Fitting an antibody to a bacterial nucleotidyltransferase

How can an antibody grip a surface that mixes charged side chains, greasy patches and bare backbone? On this Bacillaceae nucleotidyltransferase, a glycine-containing loop runs between helical stretches bearing both acids and bases, so a partner must reconcile shape, charge and hydrogen bonding. All structures and binding effects described here come from computation, not from experiment.

The target sequence: MRDAPELKRIREEAKQVLLEGPDLWSESVIREKRYFITDLLEDFIGCSSRDEGIFIAGSLAERTGDFILRTNKCWSGSSKWLLRALKRHDPTIAGQFSDAFDRYYRNGEKESVIQLVDEAMVPHGGRLFEGFSIGKDT

The starting antibody Fv: VH: EVQLLESGPGLVKPSQTLSLTCTVSGGSISSDGDLWSWIRQHPGKGLEWIGYIDSTGRTDYNPSLKSRVAMSVDTSKNQFSLTLSSVTAADTAVYYCARSEGGGNWFDIWGQGTLVTVSS VL: DIQMTQSPSSLSASVGDRVTIACRASQSITGYLNWYQQKPGKAPKLLIYATSYLQSGVPSRFSGSGSGTDFTLTISSVRPEDFATYFCQQFYSLPLTFGQGTKVDIK

Co-folded model of the target and the binder:
């Protein structure tokens, strides 16, 4: 492919957008995400049905991964692209994800998932306790 | 800059109701997601969290006090309030109001505190 | 309720000393711990939130570390203005609870 000046400029502009990352979530959006993650986490903790727990765990993985990436100004993704985005951001966190959810899916062990979700929210105020209402500030 | 100021009677007789008001200035009590707390400090016993209220009036209380405590918010006056019923000498403390910005569960702004003495 | 225990109850230090204050939770609280400074006759002031994050305006000589049940506040080189009582506070679950305090006296 020939390297035309306009194509080179477009390529460099796209690279800069990817390097800069997305806009950070507002405090209101972060609180909304903490609300929904907390709600899912409480369902997961209280869940006695393994089949239901499997579906809740899937939602926790997606929302927690997205939360980690977006609160660190990183582009997110879904499915395999979520894991790839986590690896690009922090290989240690990505390994913790794989280990935690593998333990749950293989053995029903909830504690590593709970700890991972709780750790993601620590710098943002932790679980959102009862009584909060989330407005439409999007 | 946001400031908090406690007001209310400094002396309350046993079995009566303690009532305090916190006035918010330099900011709005209706700020999205902020939590407004009462915290008290007993002589020689440290700090005790009493409860939270948000701008819509939703509350969480310390279970040790829940049967005696009520909190309210008046957004038109930029104030929130505490009542503690059936007080005893054990309720003697310095009472602080405090803010948790965005519901972060750390108290980033405190009032100056007001001493409430329960004495017959 | 999660109980928070601080040690020591009090200590004395010379200007320039490294000061370390411990806080222990009765159960794991992950990293859900804050530190406050309180000077005589004044309200507490937030120093550190979420274990290790310095609140705006807090000098860099203050630092926090720990996880699980064991947490530490460190003053790398204590100054005369650091004479105060220090409190830890957990926010892992309600009710929010505080340590009993550590008084730091400066010689």
């Amino acid at each position: 492919m020939r390297d035309a000046p306009e194509l080179k400029r477009i390529r460099e502009e796209a690279k800069q957008v990817l390097l800069e990352g997305p806009d950070l979530w507002s405090e209101s959006v972060i609180r909304e995400k903490r609300y929904f993650i907390t709600d899912l986490l409480e369902d997961f903790i209280g869940c006695s049905s393994r089949d239901e727990g499997i579906f809740i765990a899937g939602s926790l993985a997606e929302r927690t991964g997205d939360f980690i990436l977006r609160t660190n100004k990183c582009w997110s993704g879904s499915s395999k692209w979520l894991l790839r985005a986590l690896k690009r951001h922090d290989p240690t966190i990505a390994g913790q994800f794989s280990d935690a959810f593998d333990r749950y899916y293989r053995n029903g062990e909830k504690e590593s998932v709970i700890q991972l979700v709780d750790e993601a929210m620590v710098p943002h105020g932790g679980r959102l306790f009862e009584g909060f209402s989330i407005g439409k500030d999007t | 800059e946001v400031q908090l100021l406690e007001s209310g009677p400094g002396l309350v007789k046993p079995s009566q109701t303690l009532s305090l008001t916190c006035t918010v200035s330099g900011g709005s009590i209706s700020s999205d997601g902020d939590l407004w707390s009462w915290i008290r400090q007993h002589p020689g016993k440290g700090l005790e969290w009493i409860g939270y209220i948000d701008s819509t009036g939703r509350t969480d209380y310390n279970p040790s006090l829940k049967s005696r405590v009520a909190m309210s918010v008046d957004t038109s006056k930029n104030q929130f309030s505490l009542t503690l019923s059936s007080v005893t000498a054990a309720d003697t403390a310095v009472y602080y109001c405090a803010r948790s910005e965005g519901g972060g569960n750390w108290f980033d702004i405190w009032g100056q505190g007001t001493l409430v003495t329960v004495s017959s | 309720d999660i109980q928070m225990t601080q040690s020591p109850s009090s200590l004395s230090a010379s200007v320039g000393d490294r000061v370390t204050i411990a806080c222990r939770a009765s159960q794991s609280i992950t990293g859900y711990l804050n530190w406050y400074q309180q000077k005589p006759g004044k309200a507490p002031k937030l120093l550190i939130y979420a274990t290790s994050y310095l609140q705006s305006g807090v000098p860099s000589r203050f630092s926090g570390s720990g996880s699980g049940t064991d947490f530490t506040l460190t003053i790398s080189s204590v100054r005369p203005e650091d004479f105060a009582t220090y409190f830890c506070q957990q926010f892992y679950s309600l009710p929010l609870t505080f340590g009993q305090g550590t008084k730091v006296d400066i010689k």

Residues are numbered sequentially along each chain, not by an antibody convention. Each variant is built on and compared with the incumbent, the best design so far.

Is leucine in place of heavy-chain Gly33 expected to keep, gain or lose binding? It is likely to lose binding. This CDR-H1 glycine only grazes target Arg31 and Phe132, and with leucine no reliable complex emerges. The loop may lack room for a side chain or need glycine's flexibility.

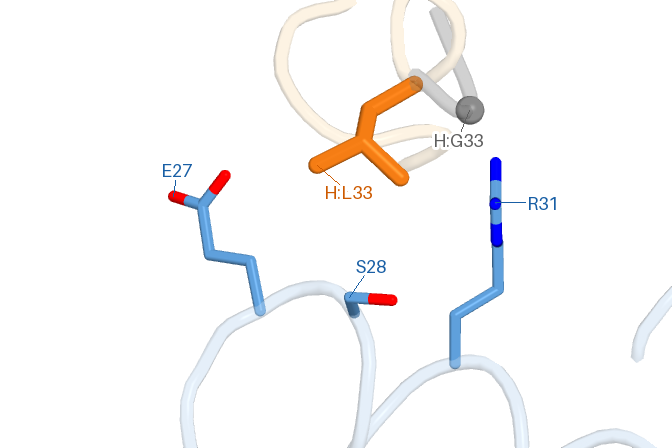
Leucine in place of heavy-chain Gly33 near target Glu27, Ser28 and Arg31, with the old side chain gray, the new orange and target residues blue. These views use one predicted model apiece and draw its polar contacts as dashes; the text follows the consensus of the predictions, so the two can differ.

Does tyrosine in place of heavy-chain Asn105 tighten or loosen the modelled complex? Neither, to any clear degree. Both CDR-H3 side chains lie against target Phe129, but the hydrogen bond moves from the backbone of target Gly125 to that of Phe129. Light-chain Tyr32 and Tyr92 gain contacts while heavy-chain Arg58 leaves target Gly131. The changes may offset one another, and asparagine stays.

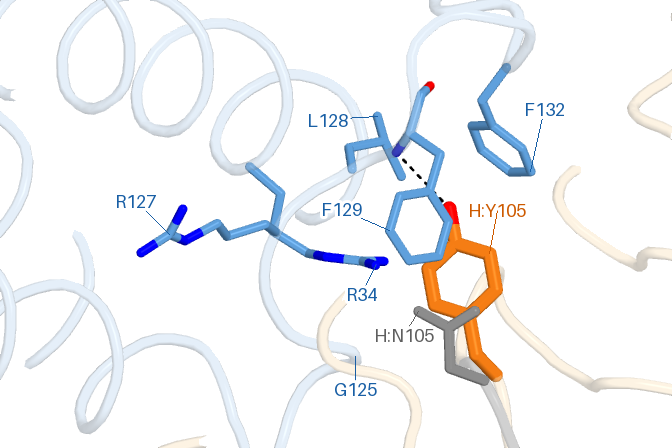
Tyrosine in place of heavy-chain Asn105, with target Gly125, Leu128 and Phe129.

Does asparagine in place of heavy-chain Arg58 strengthen, weaken or preserve binding? It roughly preserves it, by this estimate. In CDR-H2, arginine rests on target Gly131, whereas asparagine meets Phe132 and hydrogen-bonds to Ser133. This looks like an even trade, and the edit is not kept.

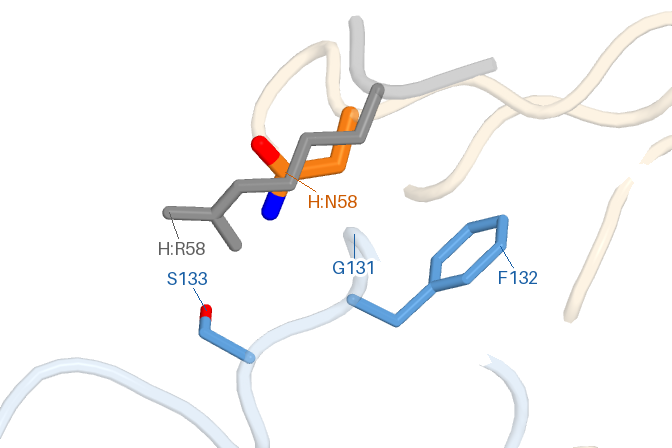
Asparagine in place of heavy-chain Arg58, with target Gly131, Phe132 and Ser133.

Does methionine in place of heavy-chain Leu35 leave the target bound more firmly? No, far less firmly, in the prediction. The CDR-H1 leucine sits against target Phe132, while the methionine variant finds no dependable placement. Both residues are hydrophobic, so leucine's branched shape may be what counts.

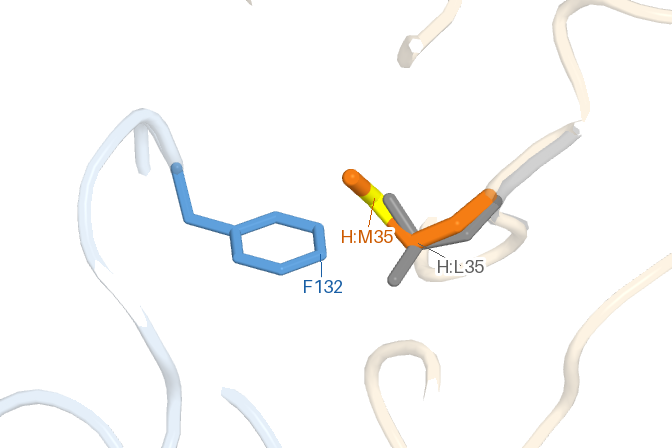
Methionine in place of heavy-chain Leu35, overlaid on the incumbent's pose beside target Phe132.

Which direction does predicted binding move with leucine in place of heavy-chain Gly104? Upward. The CDR-H3 glycine merely brushes target Gly125, but leucine reaches His124. It plausibly fills vacant space with nonpolar surface, and may also stiffen a glycine-rich loop. This variant becomes the incumbent.

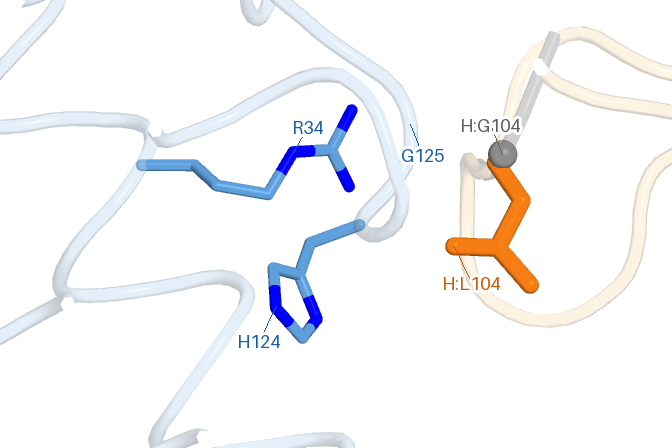
Leucine in place of heavy-chain Gly104, with target Arg34, His124 and Gly125.

With Leu104 present, would leucine in place of heavy-chain Gly33 be a gain or a loss? A predicted loss. Where glycine skims target Arg31, leucine presses against Glu27 and Ser28, and heavy-chain Tyr52 reaches target Phe132. However, heavy-chain Asp32 loses its hydrogen bond to target Ser28 and its salt bridge to Arg31, and heavy-chain Arg58 loses a bond to target Ser133. The added bulk seems to displace more valuable polar contacts.

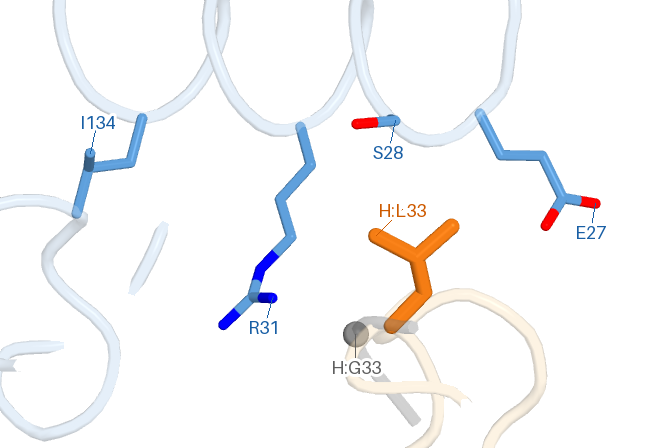
Leucine in place of heavy-chain Gly33, with target Glu27, Ser28, Arg31 and Ile134.

Should we expect aspartate in place of light-chain Ser93 to keep, gain or lose binding? It is likely to keep it. Either residue at this CDR-L3 position makes only glancing contact with target Phe129, so the new charge apparently finds neither partner nor obstacle. Serine remains.

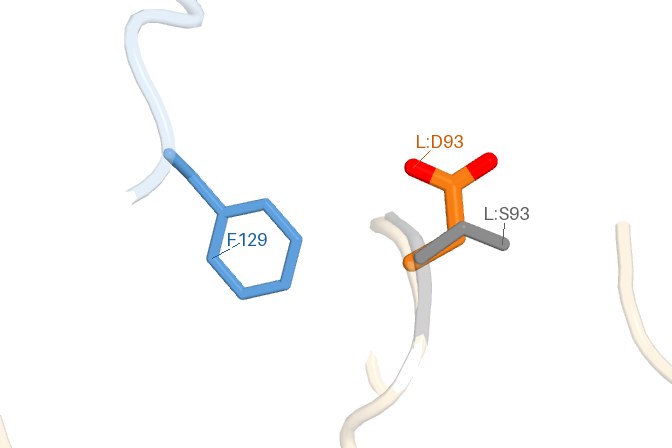
Aspartate in place of light-chain Ser93, with target Phe129.

In the model, does phenylalanine in place of light-chain Tyr32 tighten or loosen the complex? It loosens it greatly. The CDR-L1 ring still covers target Asp118, Val122 and Gly126, but the hydrogen bond to the Asp118 backbone disappears. Since only the hydroxyl is removed, that polar anchor appears to matter a great deal.

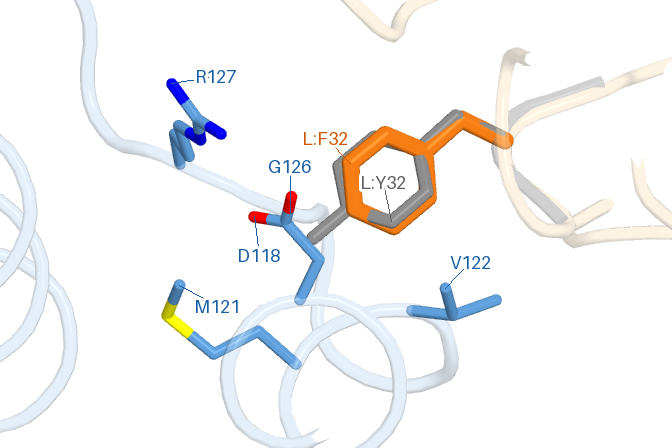
Phenylalanine in place of light-chain Tyr32, with target Asp118, Val122, Gly126 and Arg127.

What is the best estimate for histidine in place of light-chain Phe91: stronger, weaker or preserved binding? Much weaker, by this estimate. Histidine keeps this CDR-L3 position's contact with target Gly125 and adds a hydrogen bond to its backbone. In the heavy chain, Asp54 gains a bond to the backbone of target Ser133 while Asp32 loses one to target Ser28. These contacts hardly explain so large a drop, though burying a more polar ring may cost more than its bond repays.

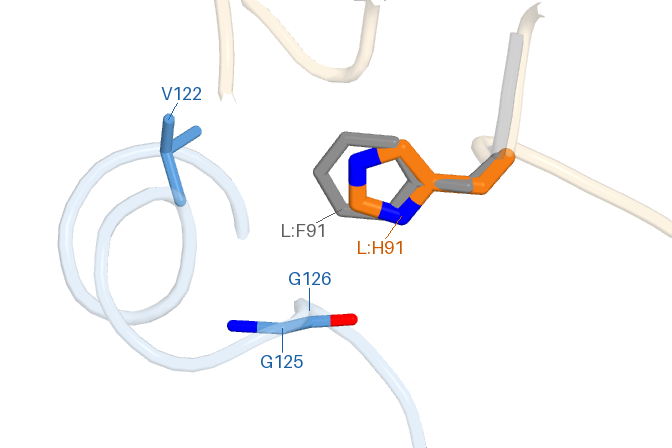
Histidine in place of light-chain Phe91, with target Val122, Gly125 and Gly126.

Beside Leu104, does tyrosine in place of heavy-chain Asn105 hold the target more firmly than the incumbent does? Yes, more firmly, as modelled. Tyrosine again exchanges the backbone bond at target Gly125 for one at Phe129, and now lies against Leu128 as well as Phe129. Light-chain Tyr32 shifts a backbone bond from target Asp118 to Arg127, and light-chain Phe91 reaches target Val122. Bonds from heavy-chain Asp32 to target Ser28 and from light-chain Tyr92 to target Asp118 are lost.

The same edit made no clear difference beside Gly104, so Leu104 may help seat the ring. The new incumbent carries both edits.

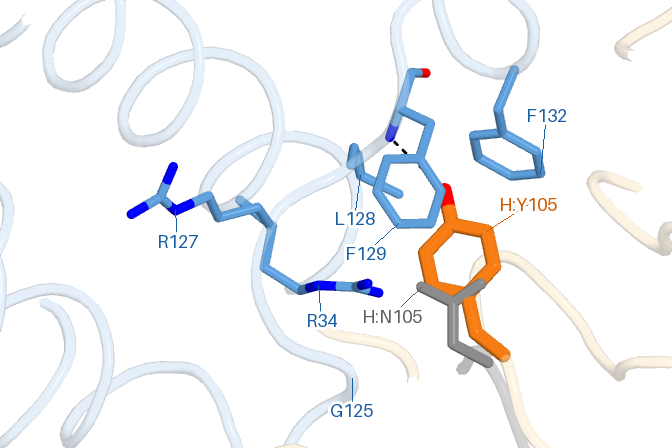
Tyrosine in place of heavy-chain Asn105, with target Arg127, Leu128, Phe129 and Phe132.

Which way does computed binding go with phenylalanine in place of heavy-chain Leu35? Downward. Leucine no longer touches the target consistently, and neither does phenylalanine. Light-chain Tyr32 and Tyr92 regain bonds to target Asp118, but Tyr32 releases the backbone of target Arg127 and light-chain Phe91 leaves target Val122. Taken with the methionine result, this suggests that leucine helps shape the antibody's own binding surface.

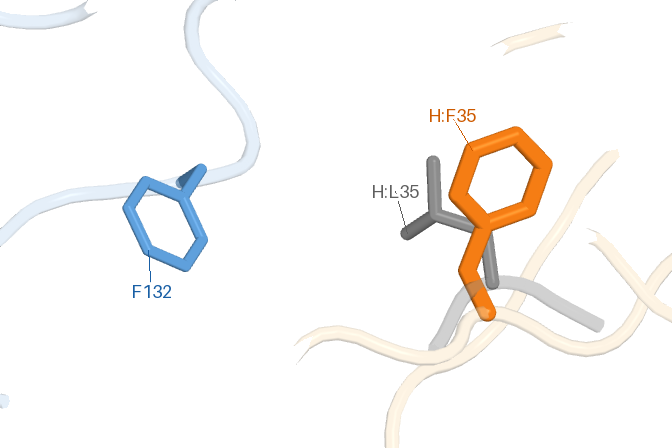
Phenylalanine in place of heavy-chain Leu35, with target Phe132.

Would lysine in place of heavy-chain Tyr105 be a gain or a loss for binding? A large predicted loss. Tyrosine lies across target Leu128 and Phe129 and bonds to the Phe129 backbone, whereas lysine yields no trustworthy docked structure. A flexible, charged chain probably suits this greasy patch poorly.

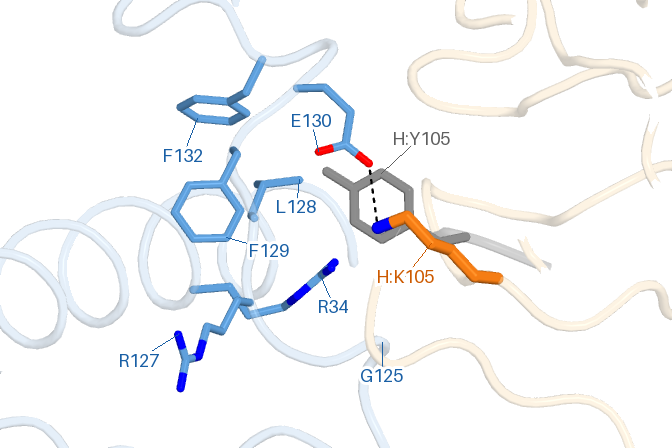
Lysine in place of heavy-chain Tyr105, with target Arg34, Arg127, Leu128 and Phe129.

Is isoleucine in place of light-chain Ser93 expected to keep, gain or lose binding? It is likely to keep it. Like serine, it scarcely reaches target Phe129, although light-chain Tyr92 recovers a hydrogen bond to target Asp118. With aspartate also tolerated, this position appears peripheral, and the incumbent stands.

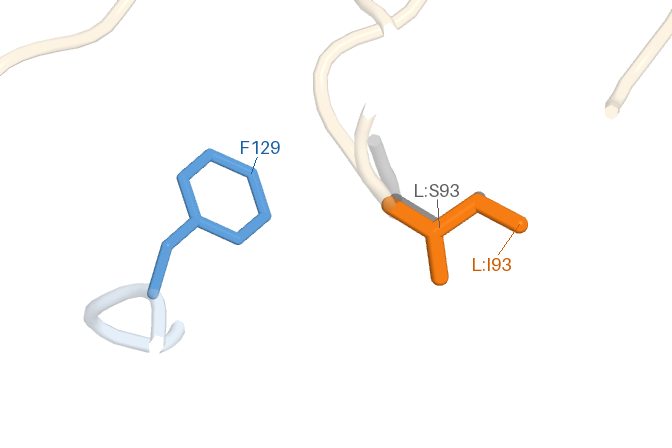
Isoleucine in place of light-chain Ser93, with target Phe129.

Does phenylalanine in place of heavy-chain Tyr52 tighten or loosen the modelled complex? Neither; it is about unchanged. Both CDR-H2 rings only graze target Phe129, which light-chain Leu96 now also meets. Unlike that of light-chain Tyr32, this hydroxyl has no bond to the target to lose. The edit is not carried forward.

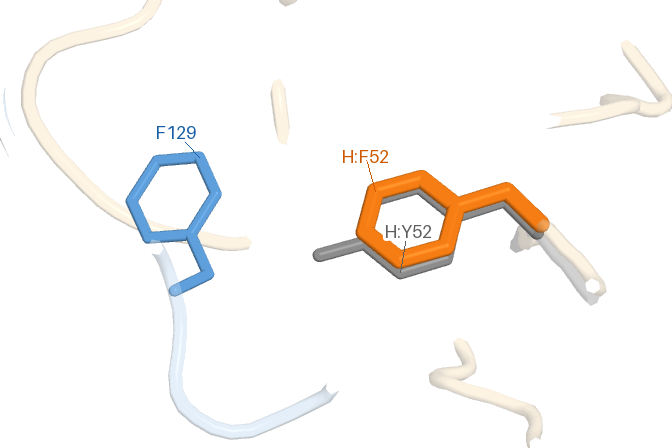
Phenylalanine in place of heavy-chain Tyr52, with target Phe129.

Does glutamate in place of light-chain Tyr32 strengthen, weaken or preserve binding? It weakens it, by this estimate. Tyrosine covers target Asp118, Val122 and Gly126 and hydrogen-bonds to Asp118 and the Arg127 backbone. Glutamate retains only the Val122 contact. Light-chain Thr30 also leaves target Asp118 and Glu119, and light-chain Phe91 leaves target Val122. Losing the ring and bringing an acid toward two others probably both contribute.

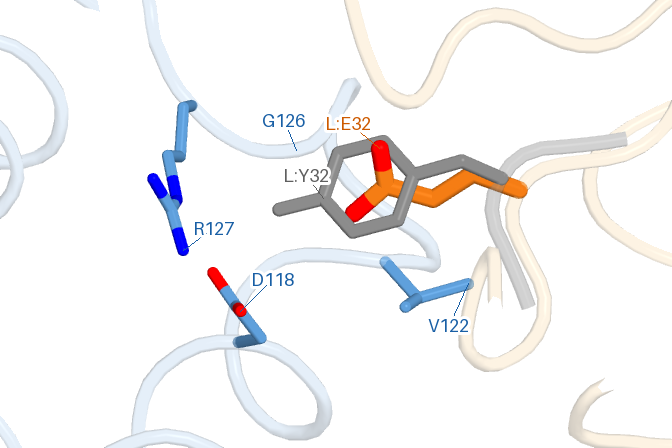
Glutamate in place of light-chain Tyr32, with target Asp118, Val122, Gly126 and Arg127.

The best design overall has leucine in place of heavy-chain Gly104 and tyrosine in place of heavy-chain Asn105. It is predicted to bind far better than the start, with moderate confidence in the modelled interface.

Its sequence: VH: EVQLLESGPGLVKPSQTLSLTCTVSGGSISSDGDLWSWIRQHPGKGLEWIGYIDSTGRTDYNPSLKSRVAMSVDTSKNQFSLTLSSVTAADTAVYYCARSEGGLYWFDIWGQGTLVTVSS VL: DIQMTQSPSSLSASVGDRVTIACRASQSITGYLNWYQQKPGKAPKLLIYATSYLQSGVPSRFSGSGSGTDFTLTISSVRPEDFATYFCQQFYSLPLTFGQGTKVDIK

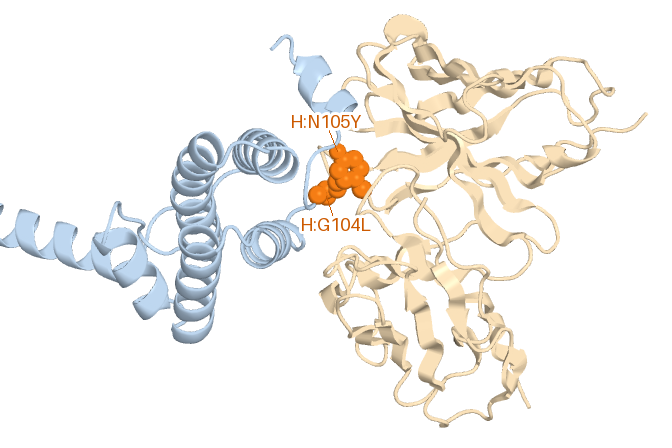
The whole final complex, with the target pale blue, the antibody pale orange and side chains that differ from the start as orange spheres.

The predictions favor covering the target's stretch from Asp118 to Phe129 with aromatic side chains, two of which also supply hydrogen bonds. Light-chain Tyr32 appears to need both ring and hydroxyl, and light-chain 91 favors a nonpolar ring against target Val122 and Gly125. Heavy-chain 105 favors tyrosine over target Leu128 and Phe129 when paired with Leu104, whose role may be indirect since its own target contact does not persist in the final model. Heavy-chain Asp32 adds a salt bridge to target Arg31, and heavy-chain Gly102 and Gly103 use their backbones to bond to target Arg31 and Arg34.

Heavy-chain 52 and 58 and light-chain 93 tolerate the edits tried, without clear benefit. The predictions argue against bulk at heavy-chain Gly33, against replacing heavy-chain Leu35 even with other hydrophobic residues, against histidine at light-chain 91, and against swapping either anchoring tyrosine for a charged side chain.